Refining a nanobody against ribosomal protein bL28

The target was bL28, a protein of the large ribosomal subunit, from Myxococcia. The site combined a short strand and its neighbouring loops with a helical surface bearing two phenylalanines.

Target sequence: MAKCQLTGKQRLVGNNVSHANNKTKRVQKANIQWKRLWVPEEEKFVRLQVSARAMRTVTRMGLYAFIKKNGLRYKDFGLVGPAN

Starting nanobody: EVQLVESGGGLVQAGGFLRLSCELRGSTFSLDTAAWFRQAPGKEREFVAGMDDDTLYAEFVKGRFTISRDNAKSTVYLQMSSLKPEDTAIYFCARLKFLIVVGGASAADYWGRGTQVTVSS

Co-folded model of the target and the binder:
Amino acid sequence: MAKCQLTGKQRLVGNNVSHANNKTKRVQKANIQWKRLWVPEEEKFVRLQVSARAMRTVTRMGLYAFIKKNGLRYKDFGLVGPAN
Amino acid sequence: EVQLVESGGGLVQAGGFLRLSCELRGSTFSLDTAAWFRQAPGKEREFVAGMDDDTLYAEFVKGRFTISRDNAKSTVYLQMSSLKPEDTAIYFCARLKFLIVVGGASAADYWGRGTQVTVSS
């Protein structure tokens, strides 16, 4: 069974919609996905598994500032951290 | 004094069920962001499940556990099913500043004492 665009064949002529098109189940699985984030201070990508709320804060502040503000450890995020 | 009090642990056979509870006591703030961690002897404390507006599960959970909460009771639950011997650990409740899996233990500002879960084969 291929793509969502192929799933509409049983409903209407020319439309590819299927009964298996259930986005609610996909949203539940997407909550465990890793997200990549560019960290300019170290010129590397890191991978985070975070909630949408947490990711918005991290993206707004930048990961370095987020770690510093919240008393977290840079090494837990695969980072070296600032010199001082 | 703020306390997180876990309960519901115990001895269960493989394939069995347990429901862990974590109650926030002595506080004027809510469990806005809460998580369960576990620690087996000789291993580091690891994230199991957590929630804010979203829910996140560690990969090893594979649909066997469900986190939920009852805000009226200031309580967070972990419904555990299809338990395996490797799930044997002390389970800790935590309030987190942010829902983060990797490095998440450092995001905790309050920890419970833990409740033992032992799964026999």

Numbering runs sequentially along each chain, without an antibody scheme. Initially, the binder's third binding loop, CDR3, made backbone hydrogen bonds with target Gln49 and Ser51 and reached target Phe66 and Phe77, while aspartates from CDR1 and CDR2 gathered around target Ser51, Ala52 and Arg53. All structures and effects here were computed by a predictive model, and real binding may differ. Each round altered the best design so far, called the baseline.

Round 1 put histidine in place of the binder's Thr55, tryptophan in place of Leu56 and threonine in place of Val101. Predicted affinity fell sharply. Leu56 had rested on target Val50 and Val101 on target Gln49, but the variant could not be placed reliably, leaving the cause unresolved.

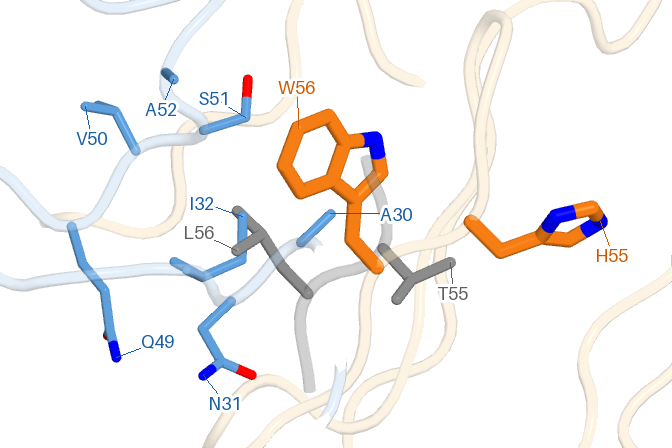
Tryptophan in place of Leu56 and histidine in place of Thr55 near target Asn31 and Val50, with old side chains gray, new ones orange and target residues blue. In every panel, a dashed line is a polar contact in that particular model; the text counts only contacts that most of the models share.

Round 2 tried methionine in place of Leu56, phenylalanine in place of Leu99 and tyrosine in place of Val101. This was a far poorer predicted binder, with no dependable complex. The original residues had lain against target Val50, Ser51 and Gln49 respectively, a stretch that may lack room for two aromatic rings.

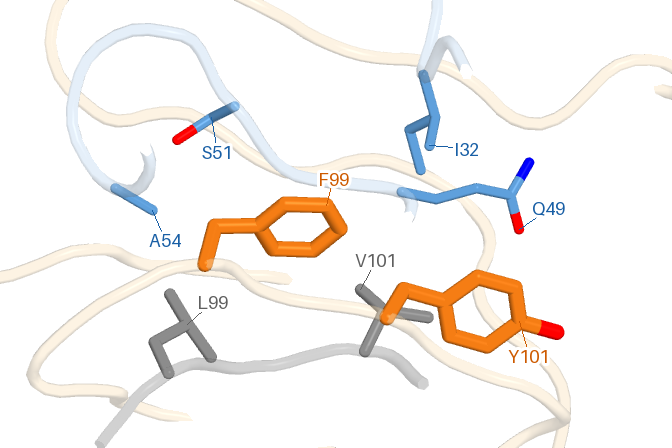
Phenylalanine in place of Leu99 and tyrosine in place of Val101, near target Gln49 and Ser51.

In round 3, with isoleucine in place of Asp54, leucine in place of Val101 and asparagine in place of Gly103, computed binding went down steeply. Asp54 had hydrogen-bonded to the backbone of target Ala52, which a hydrocarbon side chain cannot do. That loss may have contributed, although the new arrangement was uncertain.

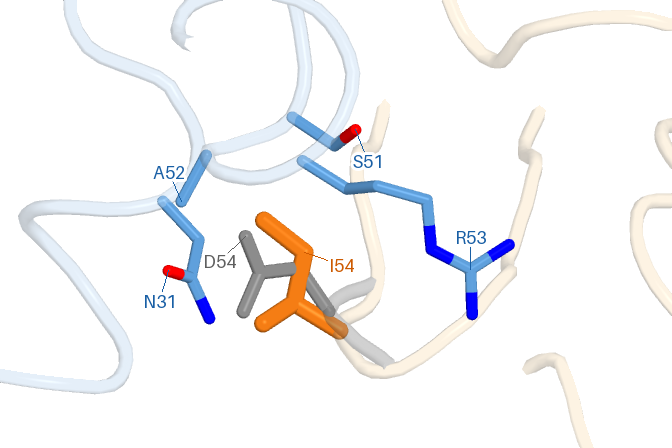
Isoleucine in place of Asp54, overlaid on the baseline pose beside target Ser51 and Ala52.

Round 4 made one substitution, proline in place of Asp54, which was predicted to impair binding severely. No clear binding mode remained. Proline lacks the carboxylate and constrains the loop, so it probably disrupted the fit against target Ser51 and Ala52.

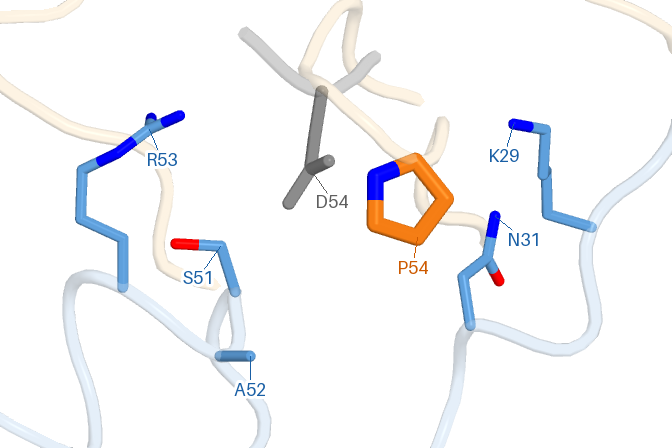
Proline in place of Asp54, near target Ser51, Ala52 and Arg53.

Round 5 combined tyrosine in place of Thr55, aspartate in place of Leu99 and proline in place of Ile100. The set was predicted to be strongly deleterious. Leu99 had paired with the backbone of target Ser51, and Ile100 had nestled against target Val50 and Phe77. A charge and a kink plausibly disturbed this hydrophobic segment, though no trustworthy structure emerged.

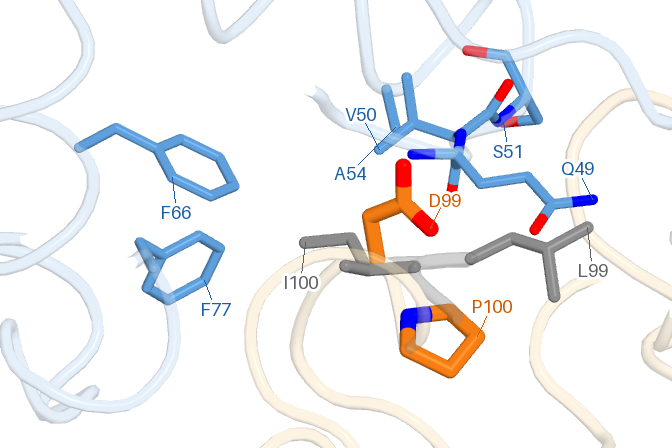
Aspartate in place of Leu99 and proline in place of Ile100, overlaid on the baseline pose near target Val50, Ser51 and Phe77.

Round 6 tested lysine in place of Leu99 alone, and predicted affinity fell a long way. The binder no longer had a well-defined position. Lysine could in principle keep the backbone hydrogen bond to target Ser51, so the result suggested that leucine's branched, uncharged side chain mattered too.

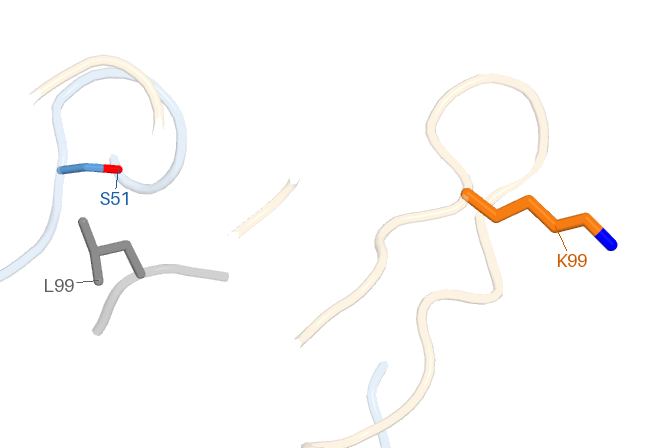
Lysine in place of Leu99, overlaid on the baseline pose at target Ser51.

Round 7 introduced glutamate in place of Asp53, serine in place of Asp54 and threonine in place of Phe98. Computed binding went down. Glu53 lost the salt bridge to target Arg53 despite keeping the charge, and Ser54 only grazed target Ser51 and Ala52. Thr98 still met target Phe66 but exchanged Asn70 for Ala54. The binder shifted, bringing Ile100 onto target Leu48 and Val102 onto target Phe77, apparently without making up the losses.

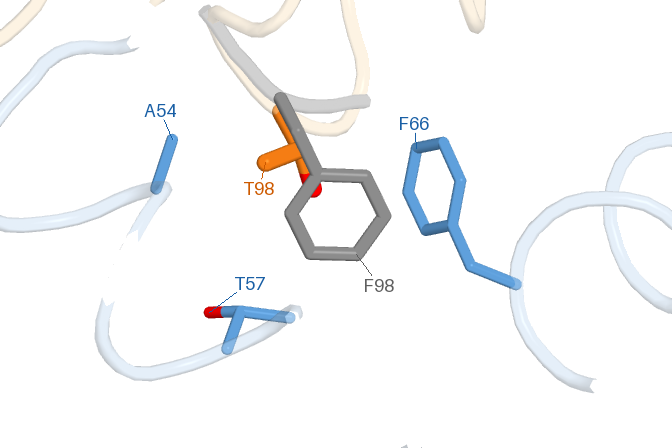
Threonine in place of Phe98 near target Ala54 and Phe66, with the old binder overlaid on the new pose.

In round 8, leucine in place of Asp53, glycine in place of Tyr57 and glycine in place of Ala107 gave a much poorer predicted binder. Its placement was unreliable. Tyr57 and Ala107 had made only glancing contacts, so losing the salt bridge to target Arg53 was one possible cause, and added flexibility from the glycines another.

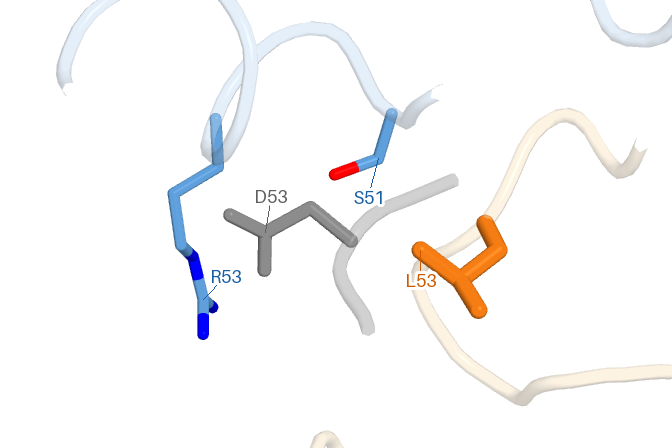
Leucine in place of Asp53, overlaid on the baseline pose near target Ser51 and Arg53.

Round 9 put isoleucine in place of Leu56, and predicted affinity rose. Leucine had lain against target Val50, whereas isoleucine covered both Val50 and Gln49. Elsewhere, binder Val102 gained contact with target Phe77. The two side chains are equal in size, so branching closer to the backbone probably suited this surface better. This design became the baseline.

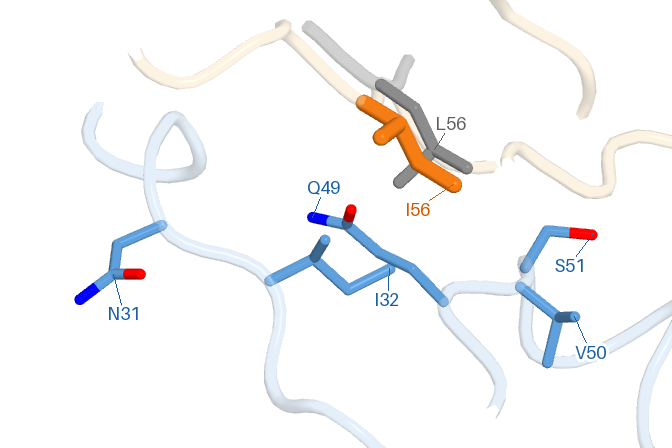
Isoleucine in place of Leu56, beside target Gln49 and Val50.

Round 10 brought valine in place of Ile56, valine in place of Phe98 and glycine in place of Val102. Together they were predicted to impair binding greatly. The binder moved: position 56 lost target Val50, position 98 kept target Phe66 but traded Asn70 and Leu72 for Ala54, and Gly102 merely brushed target Asp76 and Phe77. All three side chains had shrunk, probably leaving the interface underfilled.

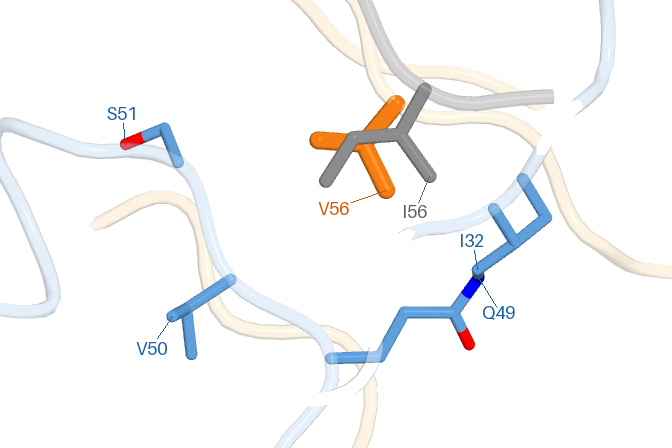
Valine in place of Ile56, beside target Gln49 and Val50.

Round 11 placed asparagine in place of Asp32, proline in place of Val102 and leucine in place of Ala107. Computed binding went up. Pro102 kept contact with target Phe77 and added Asp76. Leu107 settled against target Asn70 and Leu72, where alanine had scarcely reached, and binder Phe98 gained target Ala54. Asn32 gave up a salt bridge to target Arg53, so broader packing may have outweighed that loss, though no substitution was isolated. All three were carried forward.

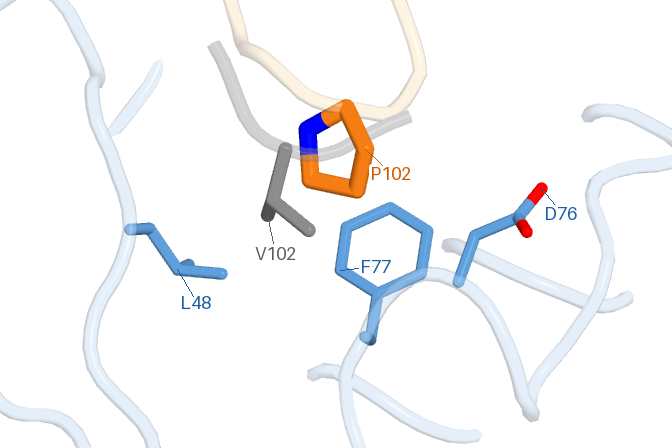
Proline in place of Val102, near target Leu48, Asp76 and Phe77.

Round 12 used glycine in place of Asp52, arginine in place of Pro102 and leucine in place of Gly103, a combination predicted to be highly deleterious. Asp52 had hydrogen-bonded to target Ser51 and leaned on Arg53. Removing that side chain, or crowding the area around target Phe77, could explain why no credible complex was found.

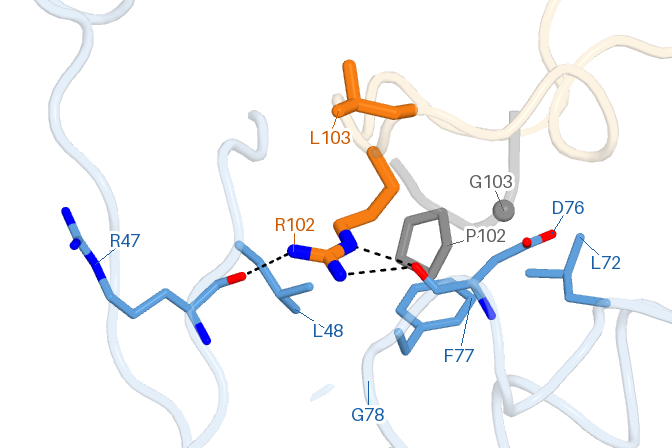
Arginine in place of Pro102 and leucine in place of Gly103, near target Leu72, Asp76 and Phe77.

With leucine in place of Ile56, valine in place of Phe98 and threonine in place of Val101 in round 13, predicted affinity fell steeply. Val98 still met target Ala54 and Phe66 but lost Thr57. Meanwhile Leu56 added target Gln33, Thr101 made another hydrogen bond to target Gln49, and Leu107 reached target Phe66. The contacts alone did not explain so large a fall, though the missing aromatic ring was a candidate.

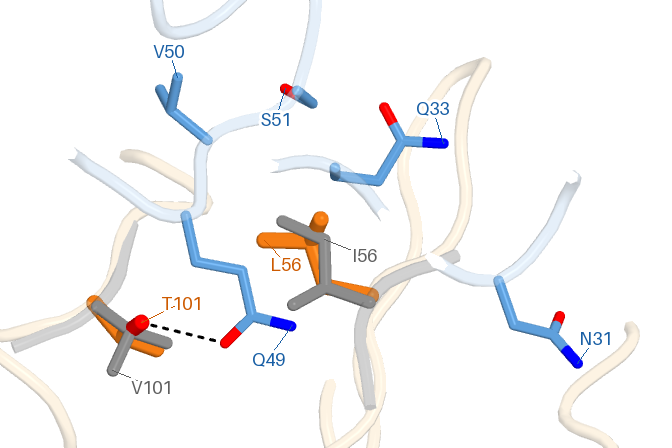
Leucine in place of Ile56 and threonine in place of Val101, near target Gln33, Gln49 and Val50.

Round 14 tried leucine in place of Asp54, arginine in place of Tyr57 and glycine in place of Leu99. Computed binding went down heavily, and the binder's position became uncertain. Tyr57 had made a backbone hydrogen bond to target Gln49, while the other two substitutions removed side chains resting on target Ser51, at positions already sensitive in rounds 4 and 6.

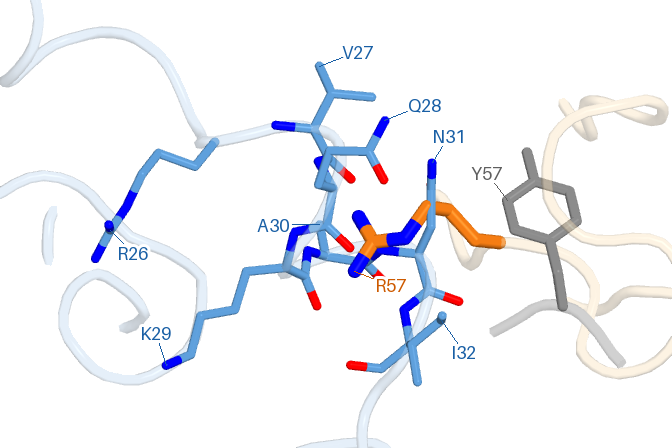
Arginine in place of Tyr57, overlaid on the baseline pose near target Lys29, Asn31 and Ile32.

Round 15 combined leucine in place of Ile56, threonine in place of Val101 and alanine in place of Leu107. The result was a poorer predicted binder. Positions 56 and 101 kept their partners, but Ala107 lost target Asn70 and hardly reached Leu72, and binder Asp52 slipped off target Arg53. Round 13 shared two of these substitutions and fared worse, suggesting that valine at 98 cost more than alanine at 107.

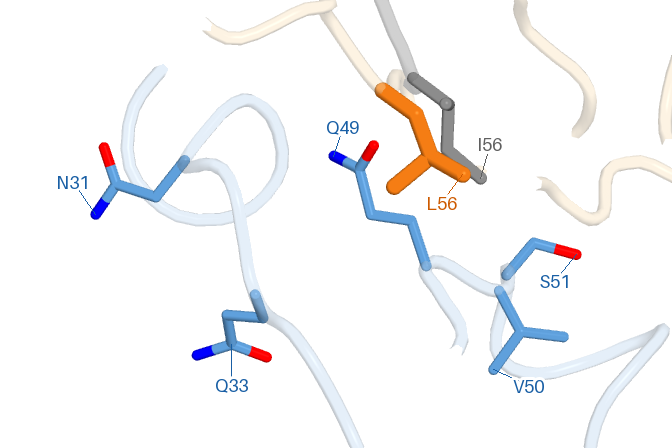
Leucine in place of Ile56, beside target Gln49 and Val50.

In round 16, proline in place of Leu99 was predicted to impair binding drastically. No convincing pose remained. Proline has no amide hydrogen and restricts the chain's shape, either of which could have spoiled the backbone pairing with target Ser51.

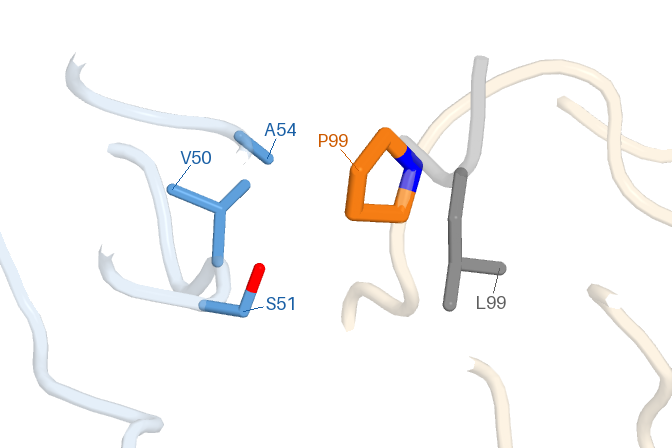
Proline in place of Leu99, near target Val50, Ser51 and Ala54.

Round 17 introduced isoleucine in place of Thr55, isoleucine in place of Val101 and arginine in place of Ser106. The set was predicted to improve binding. Where threonine had only skimmed the target, Ile55 formed a hydrogen bond with target Ile32, backbone to backbone. Ile101 kept the backbone bond to target Gln49, although binder Tyr57 lost its own. Ser106 had made little contact, but Arg106 hydrogen-bonded to the backbone of target Gly71 and lay along Leu72 and Arg73. The added contacts seemingly outweighed having two positive charges close together, and all three substitutions were kept.

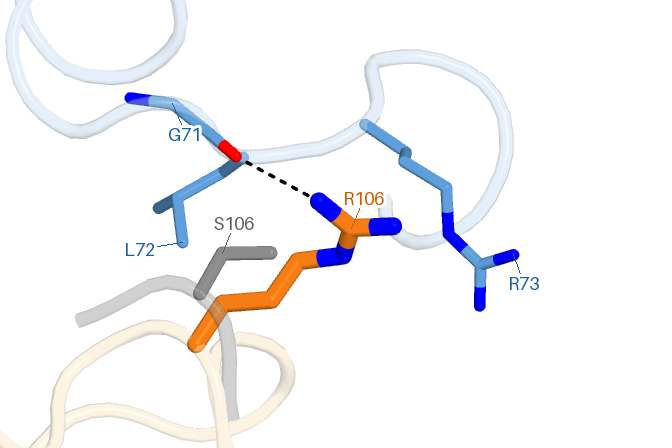
Arginine in place of Ser106, beside target Gly71, Leu72 and Arg73.

The round 17 design was the best overall and a far better predicted binder than the start, with a confidently modelled interface. It carried Asn32, Ile55, Ile56, Ile101, Pro102, Arg106 and Leu107.

Final nanobody: EVQLVESGGGLVQAGGFLRLSCELRGSTFSLNTAAWFRQAPGKEREFVAGMDDDIIYAEFVKGRFTISRDNAKSTVYLQMSSLKPEDTAIYFCARLKFLIIPGGARLADYWGRGTQVTVSS

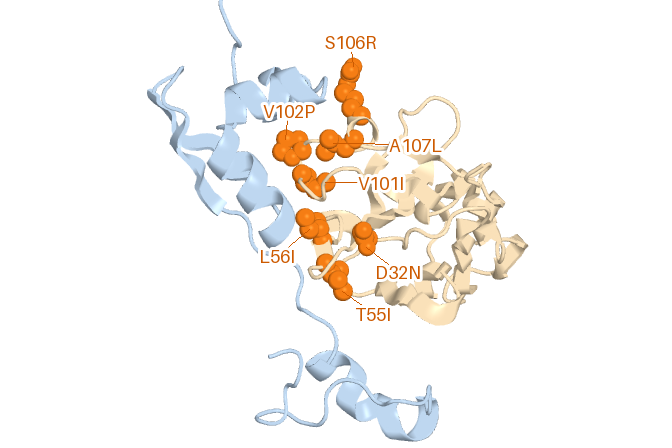
The whole final complex, with the target pale blue, the binder pale orange and side chains that differ from the start as orange spheres.

The predictions favored a binder whose CDR3 paired its backbone with target Gln49 and Ser51, using leucine at 99 and isoleucine or valine at 101, while Phe98 and Ile100 covered the hydrophobic surface around target Phe66. In CDR2 they favored keeping the aspartates at 52 to 54, near target Ser51 to Arg53, with isoleucine at 56, the only gain traced to a single substitution. Further gains came in groups, with Ile55 beside target Ile32, Pro102 on target Phe77, and the longer Arg106 and Leu107 around target Leu72. The predictions argued against replacing Leu99 or Asp54, shrinking Phe98, or putting charge or proline into the paired segment of CDR3.